# A minibinder against the Pam3 gp18 plug domain

## The starting design and its site

The starting design was an 82-residue minibinder that lay with one strand and one helix against its target, a cyanophage baseplate Pam3 plug gp18 domain-containing protein from Enterobacterales. All structures and binding effects described here were predicted by computation, and none was measured.

Target sequence: MMATLYRLAVSSDPYQTMKVTVGDTKYQLSLRYNPVPTGGQWLVDITDAGISKALISGYALVCGVPVLKRTRLPFWLYLYDSSGNALNPFGGSDMGSRCILYLMDRSDDSD

Starting design: SEEEDLKELDARLDKLSKLANVKLKYANGEKTRNDLIDMAHIFKIYFEDEGGRKGMSEEEIKEIEEEIAKVLAVVERIKANQ

A model of the two together, with the target as the first chain:
């Protein structure tokens, strides 16, 4: 199986959803911004869209490290700081601009 | 020129994709300057992860690492000309 690297189309909207198909499964990724912590925090929720089953809730999105890599999901995420400094998003406005979200499809490695 | 360097970057990313058997997908099918530059860095990150190298010989890994270095050298040329 060929691996695939996707750039996800994200914006600065403090709540946004998208659907991605990995292998034979459609997932819904929801991004939400929590302004309460100092500097704010972005979170991701993962749902199996075909059966409407929540798989991951409230997982922190931070720059410069694999996100969800140590799960059983057939993909992981990487929030890339385009300045090269691995700086997390400041407030809500950096999501989708300085910080770009990638999905690493590893469905061929799940076996 | 930057246009020539971006064409070289695109071509080298395509070669890298074939060498490593990794498909690269850009949002909305666009390959902007930033999309190409960012994908080069993302590929390096992916390949350095254990899963990106699985099942490859030492010779295959070296060939891909050399191509990644060439890709990143083009990126540095593009950035230096701003």
């Amino acid at each position: 199986m060929m691996a695939t690297l996707y750039r996800l189309a994200v914006s600065s909207d403090p709540y946004q959803t998208m659907k991605v198909t990995v292998g034979d499964t459609k997932y819904q990724l929801s991004l939400r911004y929590n302004p309460v912590p100092t500097g704010g925090q972005w979170l991701v929720d993962i749902t199996d869209a075909g059966i409407s089953k929540a798989l991951i809730s409230g997982y922190a999105l931070v720059c410069g490290v694999p996100v969800l890599k140590r799960t059983r999901l057939p993909f992981w995420l990487y929030l890339y700081d385009s300045s090269g400094n691995a700086l997390n998003p400041f407030g809500g406005s950096d999501m989708g601009s300085r910080c770009i979200l990638y999905l690493m499809d590893r469905s061929d490695d799940s076996d | 020129s930057e246009e020539e360097d971006l064409k070289e970057l695109d071509a080298r990313l395509d070669k890298l994709s074939k060498l490593a058997n990794v498909k690269l997908k850009y949002a909305n099918g666009e390959k902007t300057r930033n999309d190409l530059i960012d994908m080069a860095h993302i590929f390096k990150i992916y390949f350095e992860d254990e899963g990106g190298r699985k099942g490859m010989s030492e010779e295959e890994i070296k060939e891909i690492e050399e191509e990644i270095a060439k890709v990143l050298a083009v990126v540095e040329r593009i950035k230096a000309n701003q």

The binder's strand paired with the target's first strand through backbone hydrogen bonds, from Lys23 to target Ala3 and Leu5, and from Lys25 to target Leu5 and Arg7. The binder's second helix covered a largely aromatic surface formed by target Trp76, Tyr78, Tyr80, Tyr102 and Met104. Toward either end of that helix, Asp35 and Asp49 made salt bridges with target Arg7 and Lys69, respectively.

Each trial altered the working design, meaning the best binder found up to that point, and was judged against it.

## The second helix and the paired strand

Trial 1, p.Asp38Trp+p.Tyr46Trp, changed two helix residues: Asp38 had rested against target Tyr80, and Tyr46 against target Ala3 and Leu5. Predicted affinity fell. The binder shifted, with Trp38 meeting target Leu5, Trp76, Tyr78 and Tyr102, while Trp46 touched target Met1 and hydrogen-bonded to target Asp109. The original pose probably could not accommodate one or both indoles, and the new contacts did not compensate.

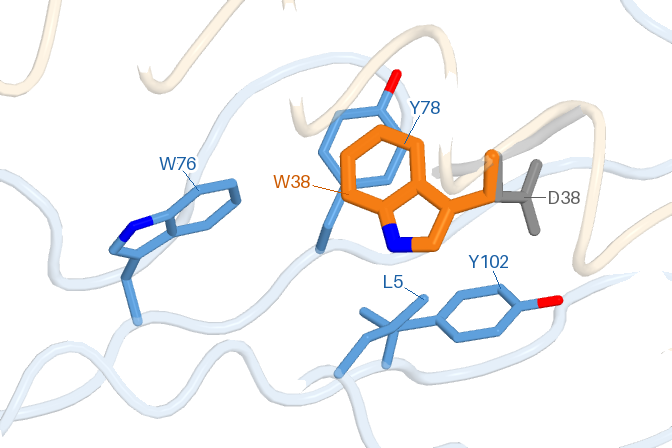
The p.Asp38Trp site, with the old binder laid onto the new pose, shows the old side chain in gray, the new one in orange, and target Leu5, Trp76, Tyr78 and Tyr102 in blue. In every panel, a dashed line is a polar contact in that particular model; the discussion ignores those that don't recur across predictions.

In trial 2, p.Lys23Arg replaced a strand lysine that lay against target Met2 and Thr4. Predicted affinity was essentially unchanged, and lysine stayed. Arginine made the same packing contacts and backbone hydrogen bonds, as might be expected of another long, positive side chain.

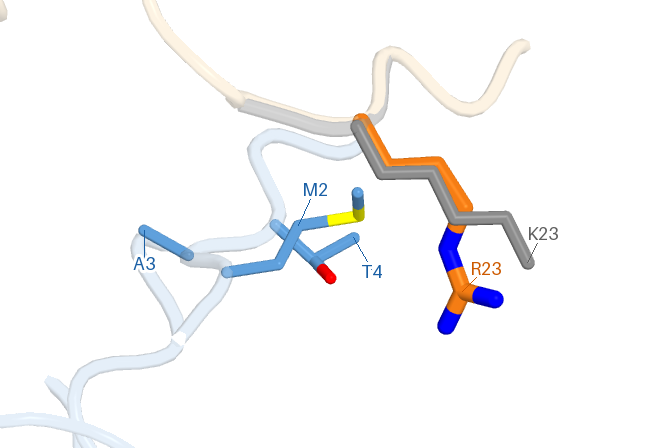
The p.Lys23Arg substitution is shown beside target Met2, Ala3 and Thr4.

Trial 3, p.Lys23Asp, reversed the charge next to target Met2 and Thr4. The variant scored about level with the working design and was not adopted. Local contacts persisted, and binder Asp38 gained a hydrogen bond to target Ser82. Position 23 seemed to contribute mainly through its backbone, with little preference for charge.

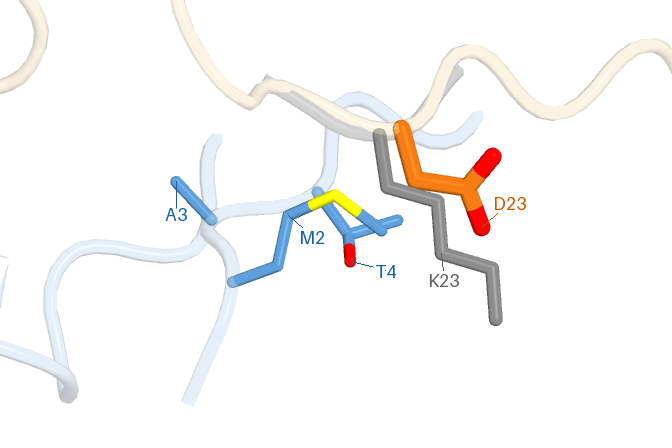
Target Met2, Ala3 and Thr4 appear with p.Lys23Asp.

Trial 4 introduced two aromatic rings with p.Lys25Tyr+p.Ile45Phe. Binder Lys25 had lain across target Thr4 and Tyr6, and Ile45 had touched target Tyr78. Predicted affinity fell sharply, and the binder could not be placed reliably. Crowding was a possible cause, but neither substitution could be singled out.

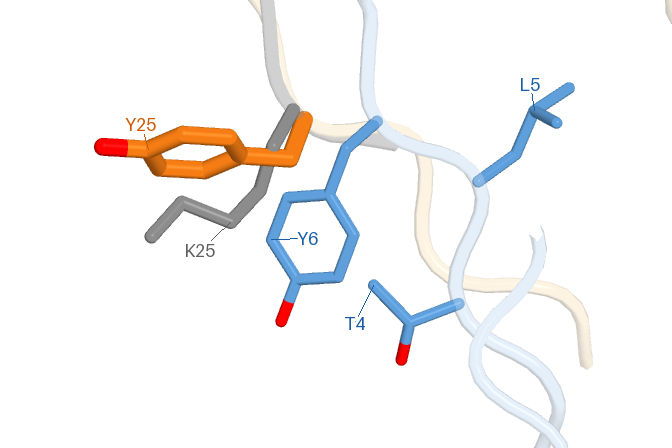
The p.Lys25Tyr substitution is drawn with target Thr4, Leu5 and Tyr6.

Trial 5, p.Lys25Val, changed only the lysine over target Thr4 and Tyr6. Predicted affinity rose, and this became the working design. Valine preserved both contacts and the backbone pairing. Elsewhere, binder Met39 reached target Tyr102, while Asp49 lost touch with target Trp76. Valine branches at its beta carbon and favors strand geometry, so it may have steadied the conformation needed for pairing.

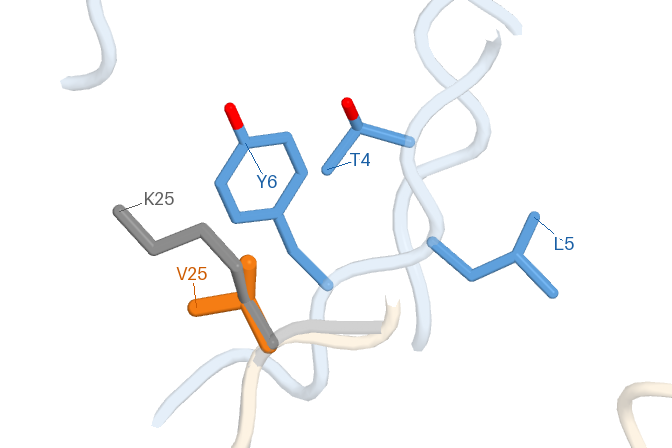
Target Thr4, Leu5 and Tyr6 are shown around p.Lys25Val.

Trial 6 was p.Asn21Tyr+p.Lys23His. In the working design, Asn21 touched target Met2 and hydrogen-bonded to the backbone of target Met1, while Lys23 still met target Met2 and Thr4. The pair scored below the working design. His23 kept the lysine's contacts, but Tyr21 leaned on both target methionines without the hydrogen bond, and binder Val25 parted from target Thr4. The missing bond may have mattered, although the two substitutions were not tested separately.

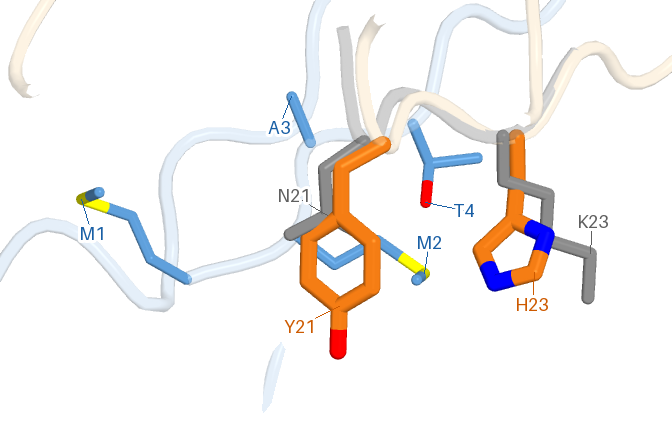
The p.Asn21Tyr+p.Lys23His pair appears with target Met1, Met2, Ala3 and Thr4.

## The target's aromatic surface and Leu5

In trial 7, p.His41Trp+p.Ile45Tyr enlarged two residues a helical turn apart. His41 had packed against and hydrogen-bonded to target Tyr80, and Ile45 had contacted target Tyr78 and Tyr80. The variant scored far below the working design and gave no dependable model of the complex. The larger rings may have prevented the helix from settling onto the target's tyrosines.

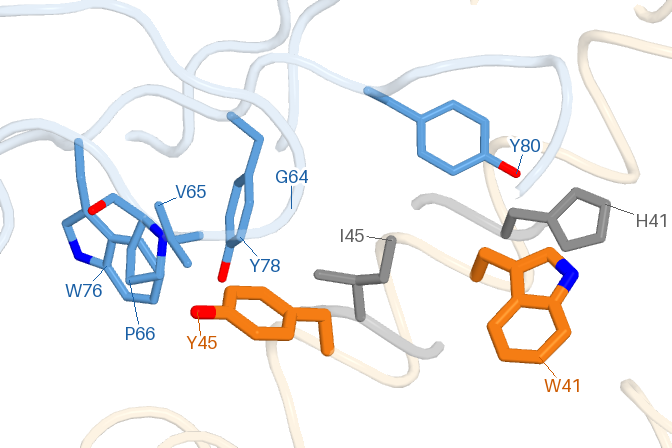
The p.His41Trp+p.Ile45Tyr pair is shown with target residues including Pro66, Trp76, Tyr78 and Tyr80.

Trial 8, p.Leu24Phe+p.Asp35Leu, altered the strand leucine that touched target Leu5 and the helix aspartate paired with target Arg7. Predicted affinity fell steeply, leaving the binding arrangement uncertain. Leucine cannot form a salt bridge, and phenylalanine needs more room than leucine, so either change could have been responsible.

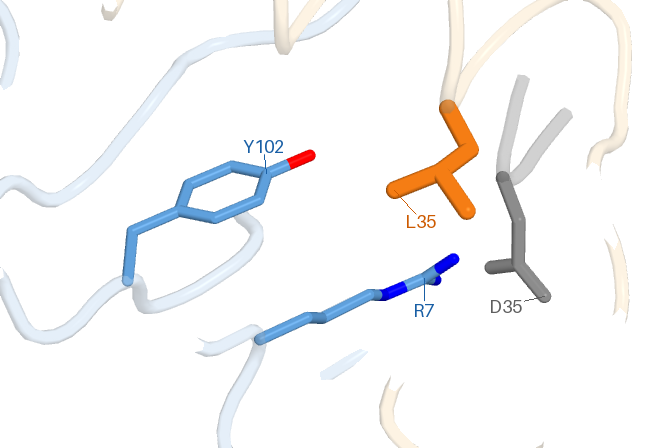
Target Arg7 and Tyr102 are drawn beside p.Asp35Leu.

Trial 9, p.Ile42Val, removed a single carbon from a helix residue seated on target Tyr78, Tyr80 and Tyr102. Predicted affinity rose greatly, and Val42 joined Val25 in the working design. Val42 kept target Tyr80 and Tyr102 but exchanged Tyr78 for Leu5. Binder Met39 also reached target Leu5, as Val22 and Tyr46 left it. Binder Ala27 traded its packing against target Arg7 for a backbone hydrogen bond to it, and touched target Leu8. The smaller side chain probably let the binder settle in a way that extended the strand pairing.

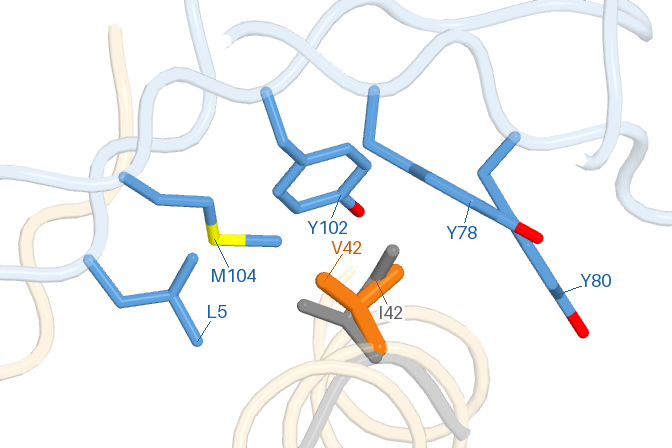
The p.Ile42Val substitution is shown among target Leu5, Tyr78, Tyr80, Tyr102 and Met104.

Trial 10 applied p.Met39Ile to the helix methionine that now touched target Leu5 and Tyr102. This scored far below the working design. Isoleucine kept both partners, and binder Glu50 gained contacts with target Pro66 and Lys69, but Ala27 lost its hydrogen bond to target Arg7 and its contact with target Leu8. A stiff, branched side chain may have fitted less well than flexible methionine, disturbing the end of the strand.

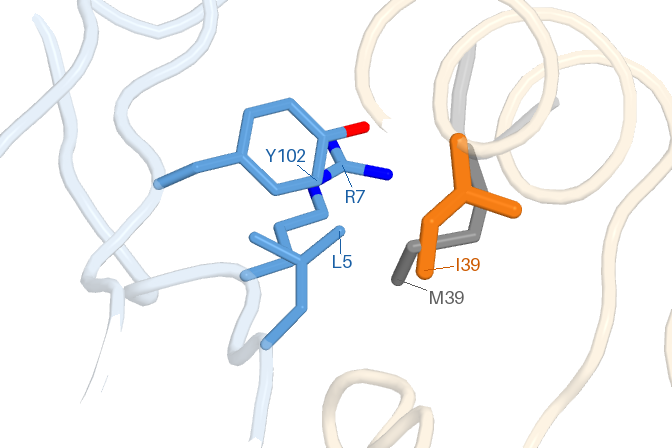
Target Leu5, Arg7 and Tyr102 appear around p.Met39Ile.

In trial 11, p.Leu24Tyr alone replaced the leucine against target Leu5. There was a large fall in predicted affinity. Tyr24 still touched that residue, and binder Asn21 gained hydrogen bonds to the backbone of target Met1 and Ala3. At the strand's other end, however, Ala27 let go of target Arg7 and Leu8, and Val25 of target Thr4. The ring was probably too bulky for the strand to keep its seating.

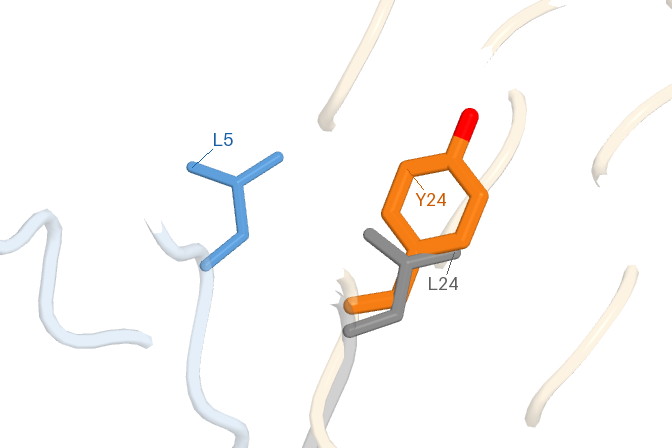
The p.Leu24Tyr substitution is drawn next to target Leu5.

## The loop after the strand

Trial 12, p.Ala27Trp, changed the loop alanine that hydrogen-bonded to the backbone of target Arg7 and nestled against target Leu8 and Ala9. Predicted affinity fell markedly. Of those partners, tryptophan retained only Ala9, and binder Phe43 also lost contact with target Leu5. A small side chain seemed necessary for the two backbones to approach closely here.

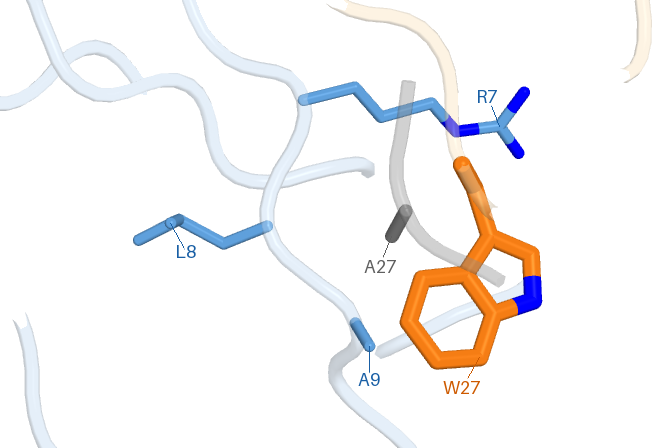
Target Arg7, Leu8 and Ala9 are shown with p.Ala27Trp.

Trial 13 made the neighboring substitution p.Asn28Val, at a residue that only grazed target Ala9. It scored below the working design. Valine found no consistent partner on the target, and binder Ala27 again lost its hold on target Arg7 and Leu8. Asparagine readily adopts turn conformations that valine disfavors, so it may have helped by shaping the loop.

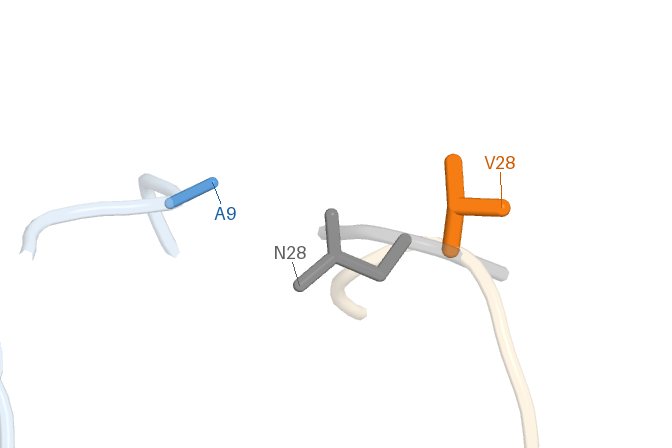
The p.Asn28Val substitution appears near target Ala9.

## Along the strand and the helix face

Trial 14, p.Lys23Trp+p.Leu24Met, replaced adjacent strand residues, the first touching target Met2 and Thr4 and the second target Leu5. The design scored far below the working design, with no trustworthy pose to explain why. Position 23 had tolerated arginine and aspartate, but that did not establish room for tryptophan, so both substitutions remained suspects.

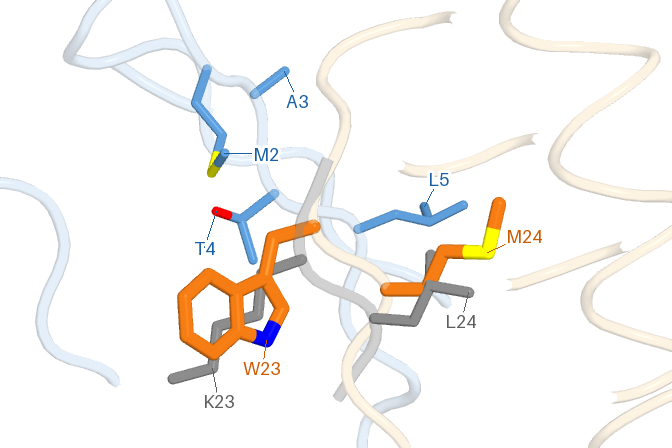
The p.Lys23Trp+p.Leu24Met pair is drawn with target Met2, Ala3, Thr4 and Leu5.

Trial 15 tested p.His41Trp by itself, where histidine rested on target Tyr80. Predicted affinity fell a long way. Tryptophan kept that contact, but farther along the binder, Asp49 gave up target Lys69 and Trp76 to Glu50, and Ala27 lost target Leu8. The extra bulk may have displaced the helix, which would also fit trial 7.

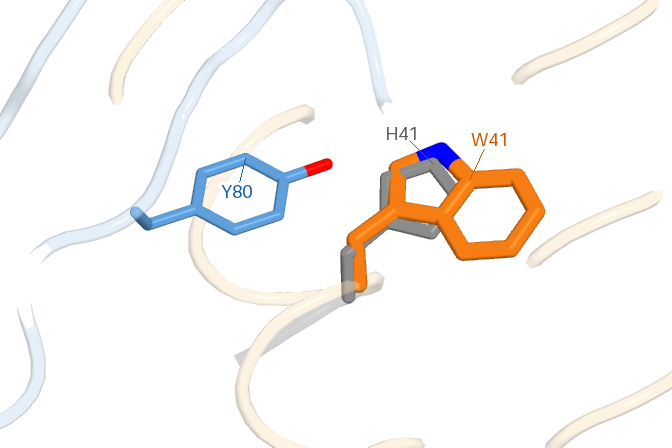
Target Tyr80 is shown beside p.His41Trp.

In trial 16, p.Val42Pro replaced the valine lying among target Leu5, Tyr80 and Tyr102. The result scored far below the working design. Proline lost the Tyr80 contact, and binder Ala27 no longer bonded to target Arg7. Proline lacks the amide hydrogen that a helix uses for its own hydrogen bonds, so distortion was a likely cause. Trimming this position apparently helped only while the helix stayed regular.

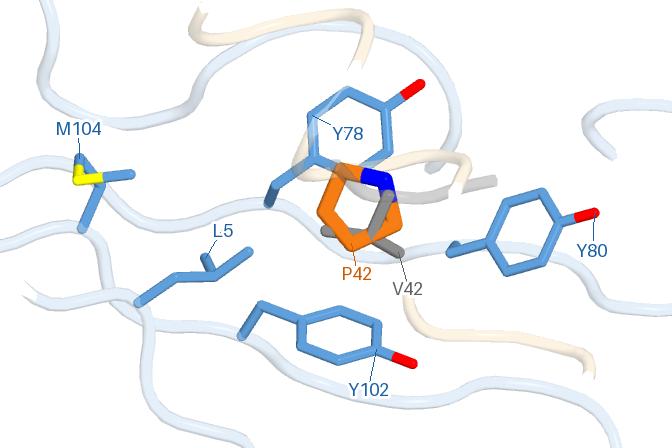
The p.Val42Pro substitution appears among target Leu5, Tyr78, Tyr80, Tyr102 and Met104.

Trial 17, p.Leu24Pro+p.Asp35Gly, again changed the binder's partners for target Leu5 and Arg7. Predicted affinity fell heavily, and no bound position could be assigned with confidence. Proline tends to disrupt strands, while glycine loosens helices and cannot supply the salt bridge. Any of these effects might have contributed.

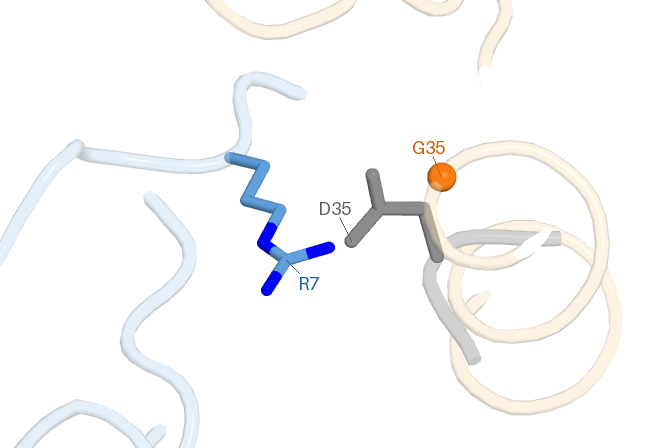
The p.Asp35Gly substitution is shown with target Arg7.

Trial 18, p.Ile45Asp, put a charge where isoleucine had covered target Tyr78 and Tyr80. It scored far below the working design. Aspartate touched and hydrogen-bonded to target Tyr78 but lost Tyr80, and binder Ala27 came away from target Arg7, Leu8 and Ala9. The new bond probably could not repay the lost hydrophobic packing and the cost of stripping water from a carboxylate.

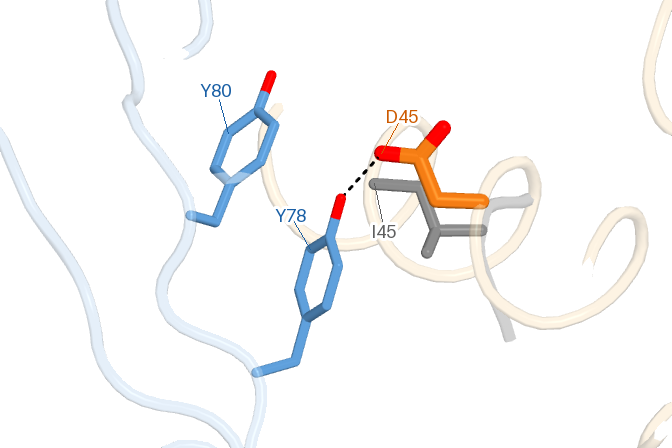
Target Tyr78 and Tyr80 are drawn with p.Ile45Asp.

## Where the second helix meets its loop

Trial 19 was p.Asp49Glu+p.Glu50Tyr. Asp49 had formed a salt bridge with target Lys69 and touched target Trp76, whereas Glu50 had only brushed that lysine. Predicted affinity rose, and both substitutions entered the working design. Glu49 made no lasting target contact, but Tyr50 lay against target Pro66, Trp76 and Tyr78 and hydrogen-bonded to the backbone of target Gly64. Binder Tyr46 gained target Trp76, and Asn28 met target Arg7 and Ala9 as Ala27 lost its packing contacts. Tyrosine's ring and hydroxyl plausibly suited this patch of rings and exposed backbone, though no variant separated its effect from that of Glu49.

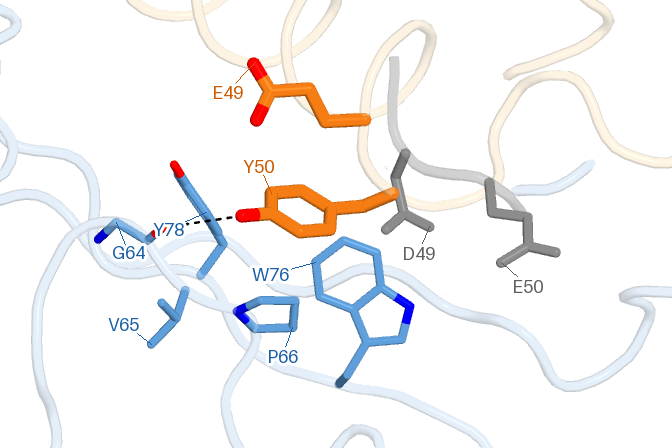
The p.Asp49Glu+p.Glu50Tyr pair is shown with target Gly64, Val65, Pro66, Trp76 and Tyr78, with the old binder laid onto the new pose.

## The whole interface

The best design carried p.Lys25Val+p.Ile42Val+p.Asp49Glu+p.Glu50Tyr. It scored far above the starting design, and its interface was predicted with confidence.

Final design: SEEEDLKELDARLDKLSKLANVKLVYANGEKTRNDLIDMAHVFKIYFEEYGGRKGMSEEEIKEIEEEIAKVLAVVERIKANQ

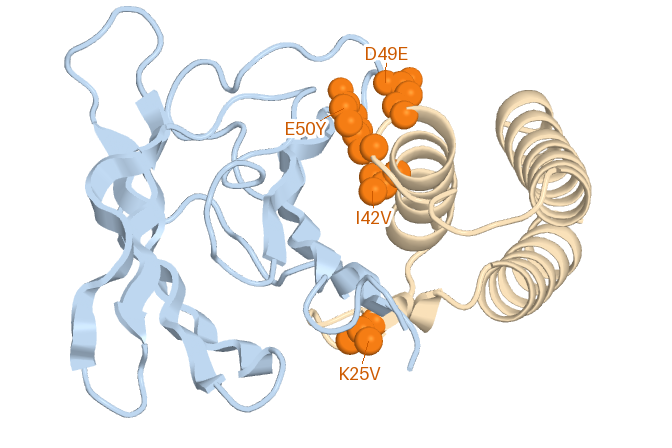
The final complex is shown with the target in pale blue, the binder in pale orange, and the side chains that differ from the start as orange spheres.

The predictions favored a binder that paired its backbone with the target from Ala3 to Arg7. On the binder's side, that meant leucine at 24, strand-forming valine at 25, a small alanine at 27 and asparagine in the loop at 28. Position 23 accepted either charge.

Over the target's Leu5 and aromatic surface, they favored a helix with flexible Met39, compact Val42, moderately sized His41 and hydrophobic Ile45. Binder Asp35 kept its salt bridge to target Arg7, although its value was never tested alone. Beyond the helix, the preferred design placed Tyr50, introduced together with Glu49, against target Pro66, Trp76 and Tyr78.

The predictions disfavored larger rings at binder positions 24, 27 and 41, isoleucine at 39, a carboxylate at 45 and proline within the helix. Overall, they pointed to modest side chains in the center, intact backbone pairing through to target Arg7, and added aromatic bulk reserved for the edge near target Pro66.